# Nanobody contacts on a Psychrobacter methyltransferase-domain protein

The target is a SAM-dependent MTase RsmB/NOP-type domain-containing protein from unclassified Psychrobacter.

Target sequence, possibly a single domain: MRTEEDIEQTALLQADILHNLWPQLKAGGYLLYVTCSILKQENVEQMQDFITHHNDAAVIEFTEACNWGIAQTIGRQCLPIDSESGDGFYYALLQKTAE

Starting nanobody, numbered sequentially along the chain: EVQLVESGGGLVQAGDSLRLSCTASGRTSGILVSAWFRQAPGKEREFVSVIFLPFGRTDYADSVRGRFSISADSAKNTVYLQMNSLKPEDTAVYYCAVIKPGGPAVVNIGVPAYHWGQGTQVTVSS

Structure prediction before any mutation:
Amino acid sequence: MRTEEDIEQTALLQADILHNLWPQLKAGGYLLYVTCSILKQENVEQMQDFITHHNDAAVIEFTEACNWGIAQTIGRQCLPIDSESGDGFYYALLQKTAE
Amino acid sequence: EVQLVESGGGLVQAGDSLRLSCTASGRTSGILVSAWFRQAPGKEREFVSVIFLPFGRTDYADSVRGRFSISADSAKNTVYLQMNSLKPEDTAVYYCAVIKPGGPAVVNIGVPAYHWGQGTQVTVSS
């Protein structure tokens, strides 16, 4: 069972990883953010915070052919019900703005 | 486990075209990214092309941009690399690679873990 503190620590770890990876990306490069979580704190809220703090990050939207899962403000959330593993997955794609 | 089988490699002349295929089987649900890499003798494996499947986005290494094209046929679980205007420096073993999410409760951290195919040889003679 995950506590509120465990969720907060995971979200902070995710943020640290993103901040360390982003400078290594070339202009025009992509970052695919994927979690095995259904928690907004680890998923859409993480992406919203990242965009707020990185003016050079652009969200790449899913195509219309992608009708699975639940659209979020950023990214999409798959439900555990639709997965062989029983896991929920969250997906978002960012691109570093080109020069 | 997902299994990847590349095909379509061979020996061709400079200027020729070749189409590589990568067919995924086994646990193929959740594949988000399919990519091609290549490795010439004595060199490190290098990125060639990528397709972000649910996003409809493709990208290419500068050395192949305008000559190579990546595409997917989701009904066949197959990704293609169309290689046009081949040059001797394109000679390499070409590897198909995919990213699929890991097991439960795993935070996706750092460098993505690719699942790799066995590779297919492409040789371009002058």

All structures and outcomes here are computed predictions, not laboratory measurements.

## CDR2 and CDR3 along the target's strands

Binder F52 rests against target Y30 and L93, while binder T58 has no stable contact. Is F52Y+T58I helpful, harmful or neutral? Harmful, by prediction. The mutant has no reliable placement on the target. An added hydroxyl may suit the ring's contact poorly, but T58I could also be responsible.

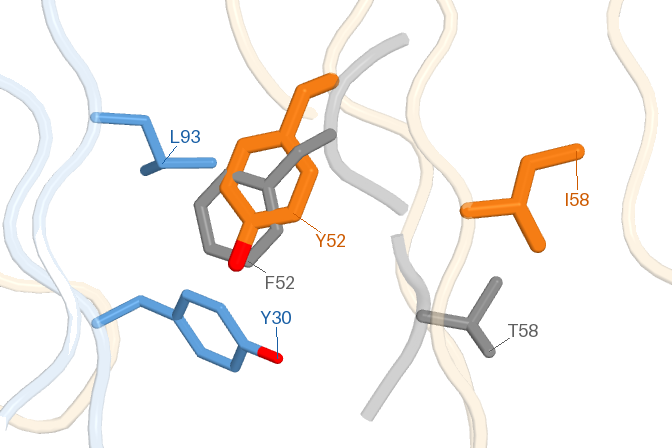
F52Y+T58I near target Y30 and L93, with old side chains gray, new ones orange and target residues blue. These views use one predicted model apiece and draw its polar contacts as dashes; a bond that most other predictions lack is treated as absent in the text.

Binder A105 grazes target C36, and binder I109 has no steady partner. Is A105M+I109P an improvement over the running best? Yes, a predicted improvement, and both mutations carry forward. The binder shifts: its M105 forms a backbone hydrogen bond with target L32, its P101 also reaches that leucine, and its P109 brushes target G29. Backbone pairing with the strand may explain the gain, though neither mutation can be credited alone.

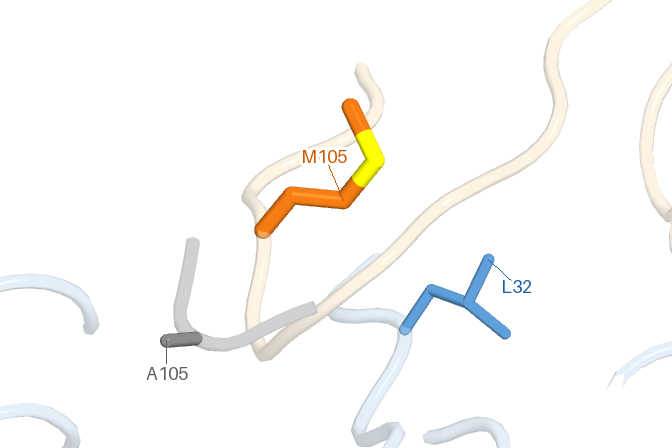
A105M beside target L32, with the old binder laid onto the new pose.

Binder S29 contacts target E84, while binder R57 lies against target Y30 and I60 and hydrogen-bonds to Q95. Does S29K+R57S compromise binding? Yes, predicted binding is badly compromised. No convincing pose emerges. Serine is probably too short to replace arginine's contacts, although the lysine may contribute to the loss.

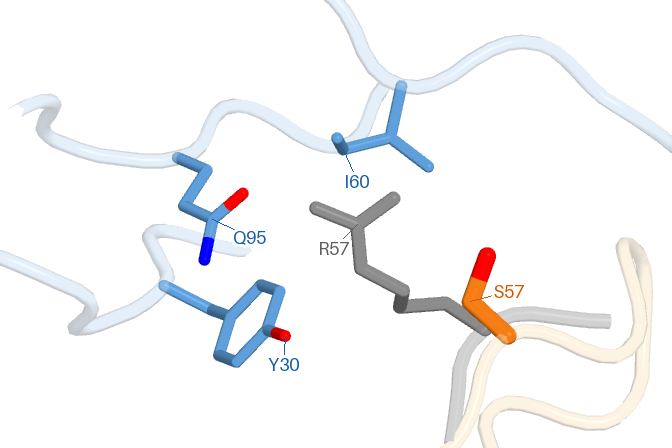
R57S near target Y30, I60 and Q95, with the mutant laid onto the earlier pose.

Binder G103 skims target L32 and V34, and binder R57 meets target Y30, I60 and Q95. Does R57Y+G103E hurt binding? Yes, it is predicted to hurt greatly. The binder's placement becomes uncertain. Tyrosine may not reproduce arginine's polar contact, and glutamate adds bulk and charge near nonpolar residues, so either could be costly.

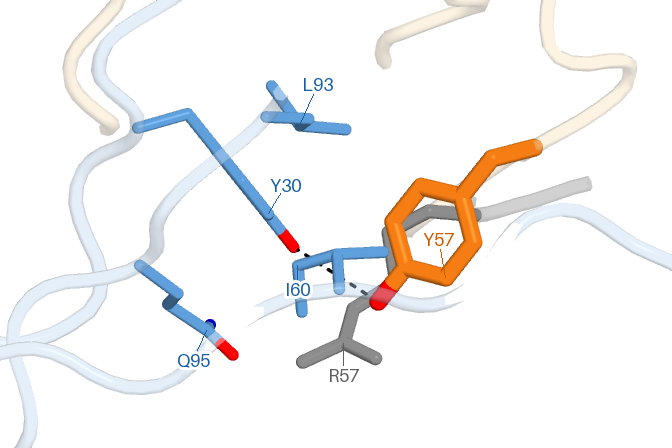
R57Y among target Y30, I60, L93 and Q95.

## Around target Y30 and Y91

Binder P54 touches target F62 and W68 and shares a backbone hydrogen bond with T63, while binder R57 still spans target Y30, I60 and Q95. Is there any binding penalty from P54L+R57H? None; the prediction is a bonus, and this becomes the running best. Binder L54 nestles against target W68 and Y91. Binder H57 keeps target Y30 and I60 and hydrogen-bonds to Y30. Binder F55 trades target I60 for Y91, and binder D59 gains packing against target Y30. A closer fit around both tyrosines plausibly explains the benefit.

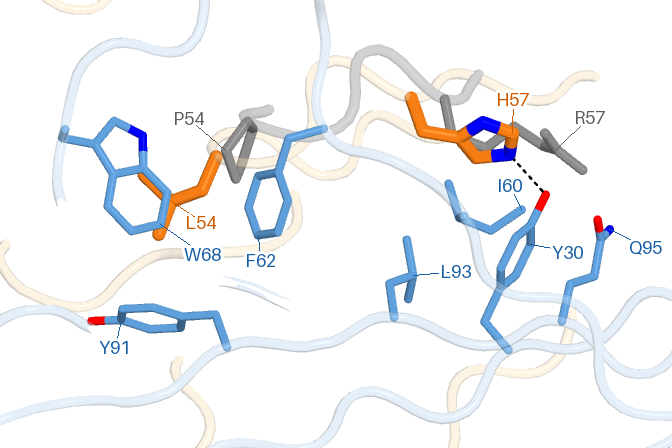
P54L+R57H with target Y30, I60, F62, W68 and Y91.

In the binder's CDR3, P101 touches target L32 and V34, P104 meets target Y33, V106 meets target L21 and L25, and G102 has no lasting contact. Does P101Q+G102Q+P104Q+V106I help or harm binding? It is predicted to help, and all four mutations are kept.

Binder Q101 lies against target V34, F89 and Y91, hydrogen-bonding to Y91. Binder Q102 stays free, binder Q104 meets target T35, and binder I106 fits among target I17, L21, L31 and Y33. The backbone pairing slides: binder M105 now bonds with target V34, and binder V107 with target L32 instead of Y30. Removing the prolines may permit this register, but the individual effects cannot be separated.

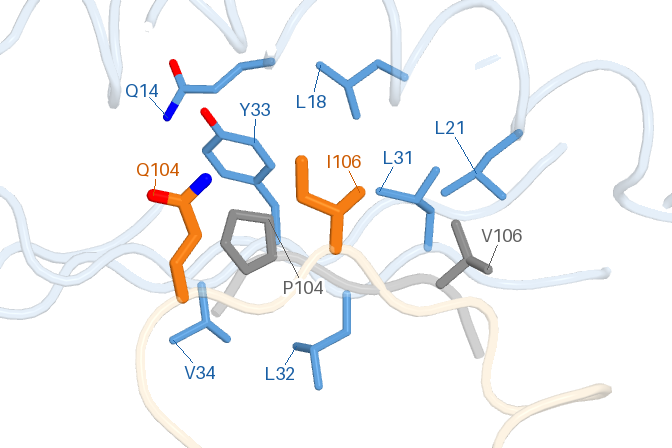
P104Q+V106I near target L21, L31, Y33 and V34, with the old binder laid onto the new pose.

Binder D59 hydrogen-bonds to target Y30, as binder Q101 does to target Y91. Does D59E+Q101R help, hurt or change nothing? It hurts modelled binding. Binder E59 only grazes target Y30, while binder R101 keeps the packing against target V34, F89 and Y91. Both hydrogen bonds disappear, suggesting that the longer side chains misplace their polar tips.

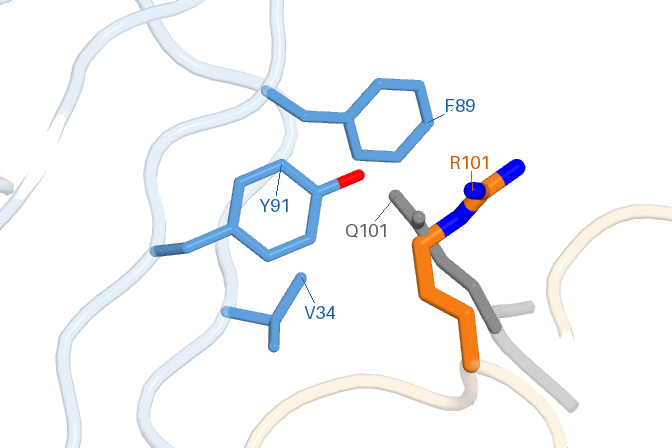
Q101R against target V34, F89 and Y91.

## The CDR2 rings and their neighbours

Binder F52 contacts target Y30 and L93, and binder F55 sits among target L32, F62, Y91, A92 and L93. Does F52S+F55Y improve on the running best? No, it is a large predicted step backward. The complex has no dependable pose. Serine removes a ring and tyrosine brings a hydroxyl to a largely nonpolar site, so both may disturb packing.

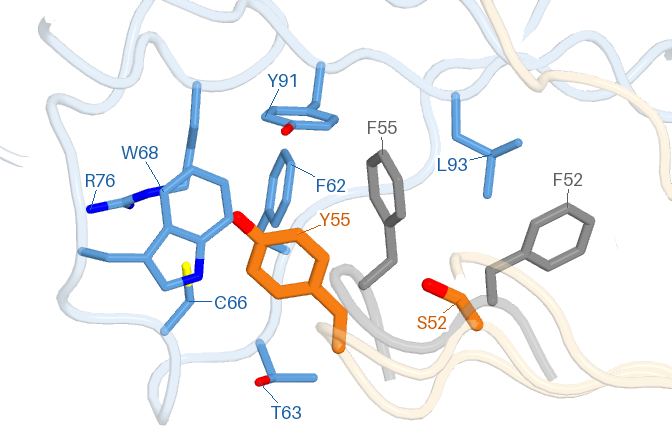
F52S+F55Y near target F62, W68, Y91 and L93, with the mutant laid onto the earlier pose.

Binder L32 touches target L32 and Y91, binder F52 and H57 share target Y30, and binder G103 brushes target V34 and C36. Does L32V+F52W+H57F+G103M compromise binding? Yes, severely, according to the prediction. In a shifted pose, binder W52 adds target L32 and binder M103 lies along target V34, T35 and C36. However, binder V32 misses target Y91, binder F57 cannot hydrogen-bond to target Y30, and binder Q101 loses its bond to target Y91. The added bulk apparently fails to repay those losses.

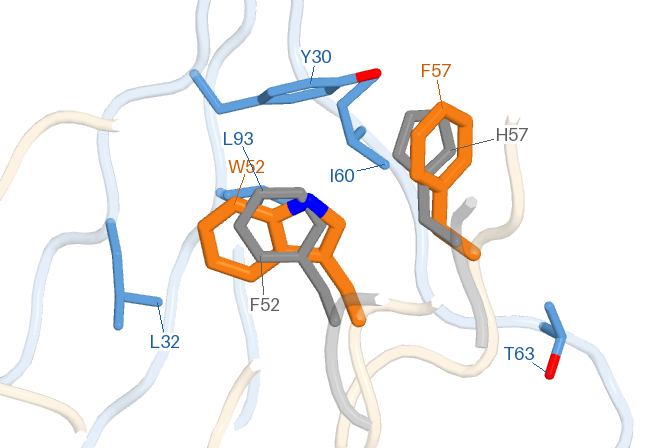
F52W+H57F with target Y30, L32, I60 and L93.

Binder L54 leans on target W68 and Y91, and the backbone of binder M105 pairs with target V34. Does L54P+M105V carry a binding penalty? Yes, a computed penalty. Binder P54 keeps both aromatic partners, but the pose moves, binder V105 pairs with target L32, and binder Q101 loses target Y91. The altered CDR3 register is a plausible cause.

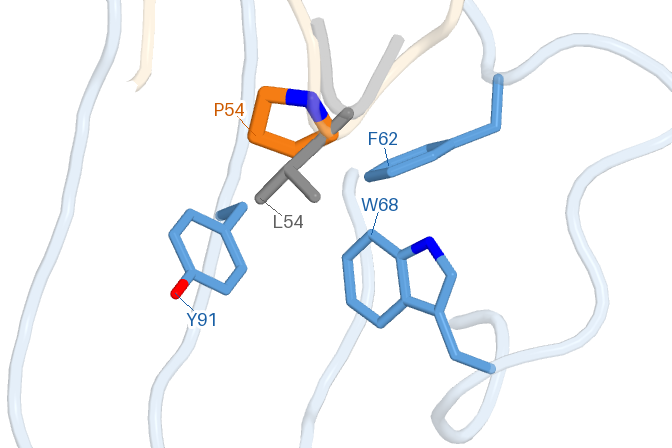
L54P beside target F62, W68 and Y91.

Binder F55 occupies the patch around target F62 and L93, while binder Q104 touches target T35. Does F55Y+Q104M help or harm? It harms predicted binding. Binder Y55 gains hydrogen bonds to the target backbone at T63, Y91, A92 and L93, and binder M104 reaches target Q14, I17, L18 and Y33. Yet binder M105 again switches from target V34 to L32. That slip, or the cost of burying a hydroxyl, may outweigh the new contacts.

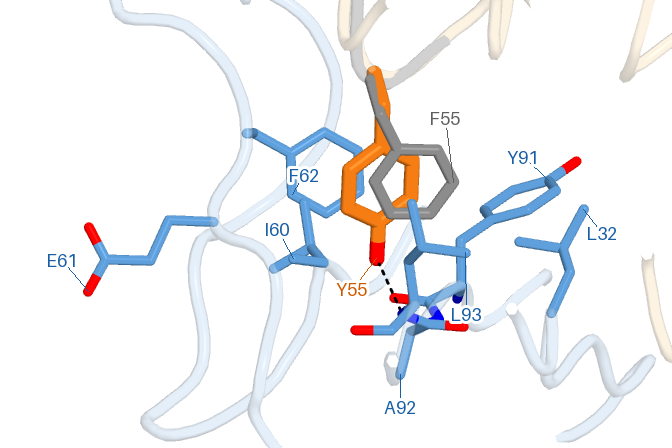
F55Y among target I60, E61, F62, Y91, A92 and L93.

Binder F55 spans target L32, F62, Y91, A92 and L93, and binder I106 contacts target I17, L21, L31 and Y33. Is F55I+I106V helpful, harmful or neutral? The computed effect is harmful. Binder I55 keeps target F62 and L93 and gains a backbone bond with T63, but loses the ring's other partners. Binder V106 exchanges target I17 for L18. The smaller side chains probably fill these sites less completely.

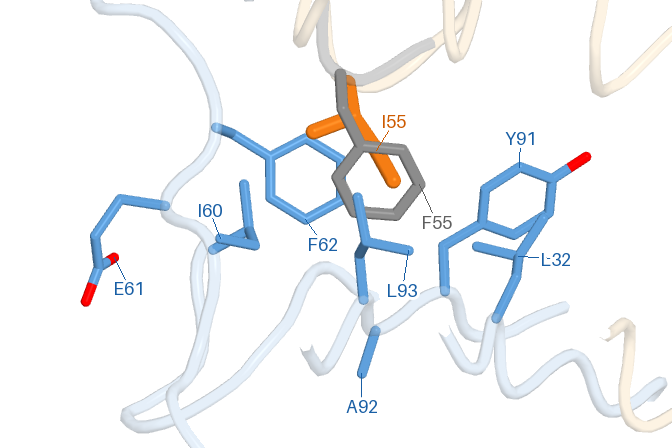
F55I among target L32, F62, Y91, A92 and L93.

Binder F52 rests on target Y30 and L93, and binder G103 lightly meets target V34 and C36. Is F52L+G103L an improvement over the running best? No, predicted binding falls far behind. Binder L52 keeps both partners and binder L103 contacts target V34 and T35. Meanwhile, binder L32 loses target Y91 and binder D59 loses its packing against target Y30. These modest changes do not readily explain so large a drop.

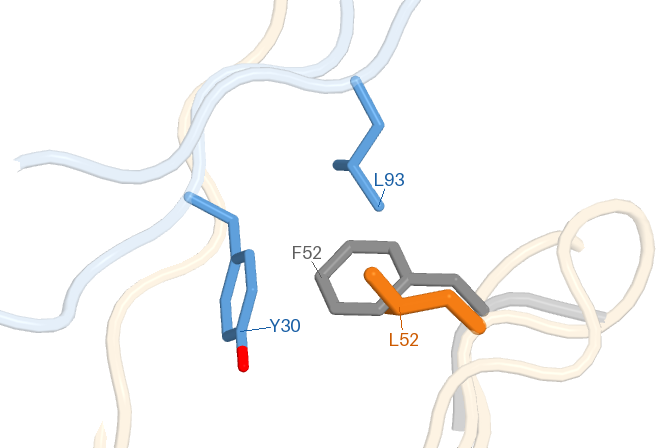
F52L against target Y30 and L93.

## The strand surface shared by the binder's loops

Binder L54 and Q101 share target Y91, binder Q104 touches target T35, and binder I106 sits between the target's helix and strand. Does L54P+Q101A+Q104P+I106V compromise binding? Yes, it is expected to weaken it. Binder P54 retains only target W68, and binder A101 merely skims target L32 and V34. Binder P104 meets target I17 and Y33, and binder V106 meets target L21 and L25. The pose shifts and CDR3 returns to its earlier backbone pairing, which, with the lost Y91 hydrogen bond, may explain the decline.

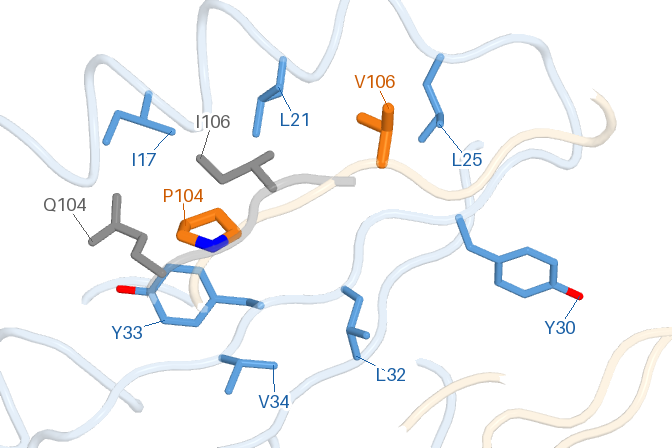
Q104P+I106V near target I17, L21, L25 and Y33, with the old binder laid onto the new pose.

Binder L32 contacts target L32 and Y91, and binder N108 contacts target L25. Binder G56 just reaches target T63, as binder G103 does target V34 and C36. Does L32M+G56P+G103D+N108D hurt binding? No, predicted binding is essentially unchanged, and the running best stays. Binder M32 adds target V34, binder D108 keeps target L25, and binder P56 and D103 remain peripheral. Binder F55 gains a backbone bond to target T63 but loses Y91 and A92, so gains and losses may cancel.

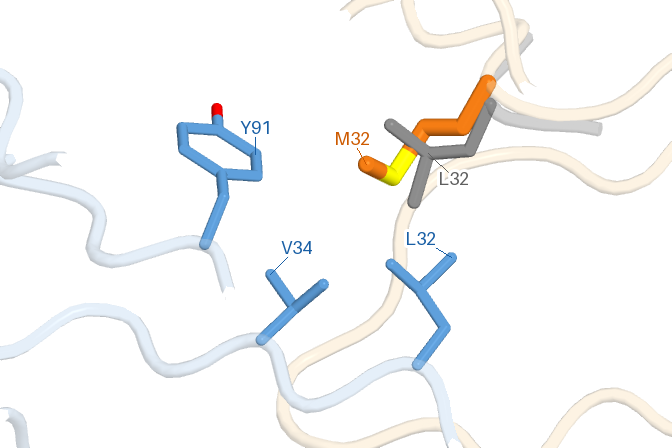
L32M beside target L32, V34 and Y91.

Binder F52 and F55 both touch target L93, reaching target Y30 and F62 respectively. Is there a binding penalty from F52H+F55W? Yes, a heavy predicted one. No trustworthy bound arrangement appears. Histidine is more polar than phenylalanine and tryptophan is larger, so either may fit poorly.

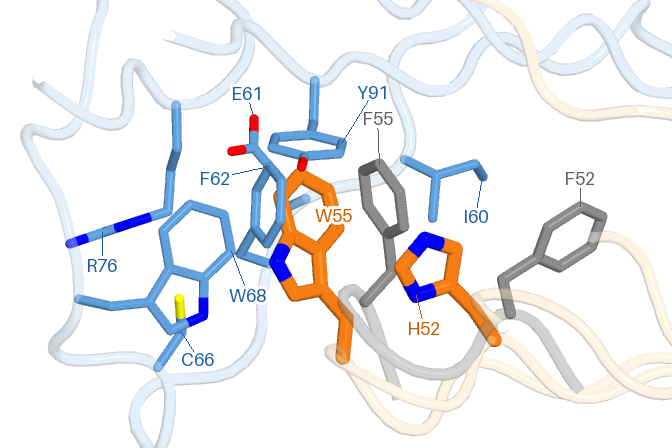
F52H+F55W near target I60, F62, W68 and Y91, with the mutant laid onto the earlier pose.

Binder F52 lies against target Y30 and L93, while binder M105 bonds through its backbone to target V34. Does F52W+M105R help or harm binding? It does great harm in the prediction. Binder W52 adds target L32, but binder R105 loses the backbone bond and binder L32 loses target Y91. Tryptophan may crowd its neighbours, or arginine may unsettle the strand pairing.

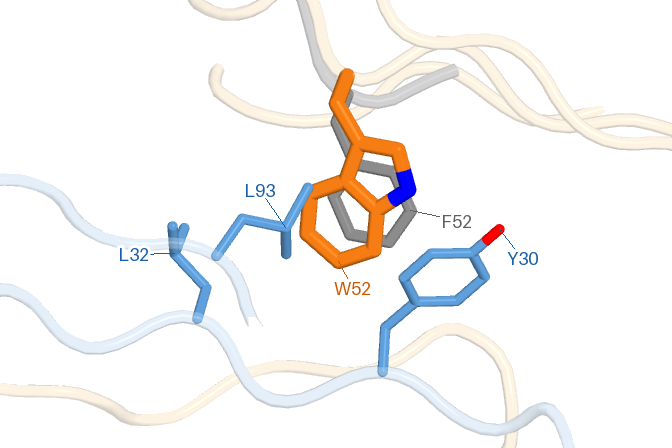
F52W against target Y30, L32 and L93.

## The whole interface

The overall best design carries P54L+R57H+P101Q+G102Q+P104Q+A105M+V106I+I109P. Its predicted binding is far better than the starting nanobody's, with moderate confidence in the modelled interface.

Final sequence: EVQLVESGGGLVQAGDSLRLSCTASGRTSGILVSAWFRQAPGKEREFVSVIFLLFGHTDYADSVRGRFSISADSAKNTVYLQMNSLKPEDTAVYYCAVIKQQGQMIVNPGVPAYHWGQGTQVTVSS

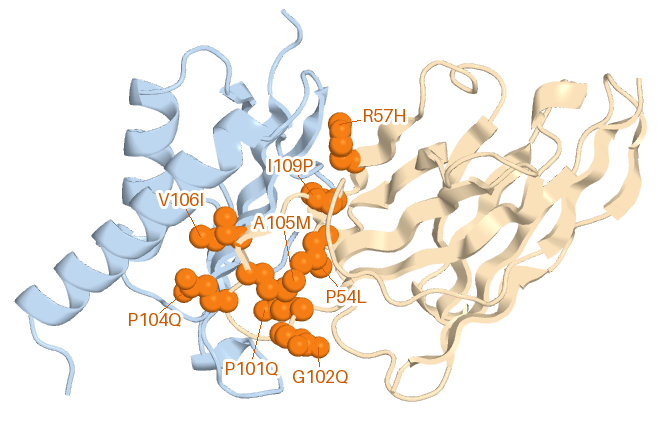
The final complex, with the target pale blue, the binder pale orange and side chains that differ from the start as orange spheres.

In the binder's CDR2, the predictions favor phenylalanine at 52, against target Y30 and L93, and at 55, in the patch around target F62. Every mutant replacing either does worse, though always alongside other mutations. They also favor leucine at 54 against target W68 and Y91, and compact hydrogen-bonding side chains, H57 and D59, facing target Y30.

In CDR3, they favor glutamine at 101 bonded to target Y91, a hydrophobic isoleucine at 106 between helix and strand, and backbone pairing of binder 105 and 107 with target V34 and L32. Binder positions 32, 56, 103 and 108 tolerate some change.

The predictions argue against resizing the CDR2 rings or making them polar, lengthening the polar side chains at binder 59 and 101 together, and gaining contacts at the expense of the CDR3 register.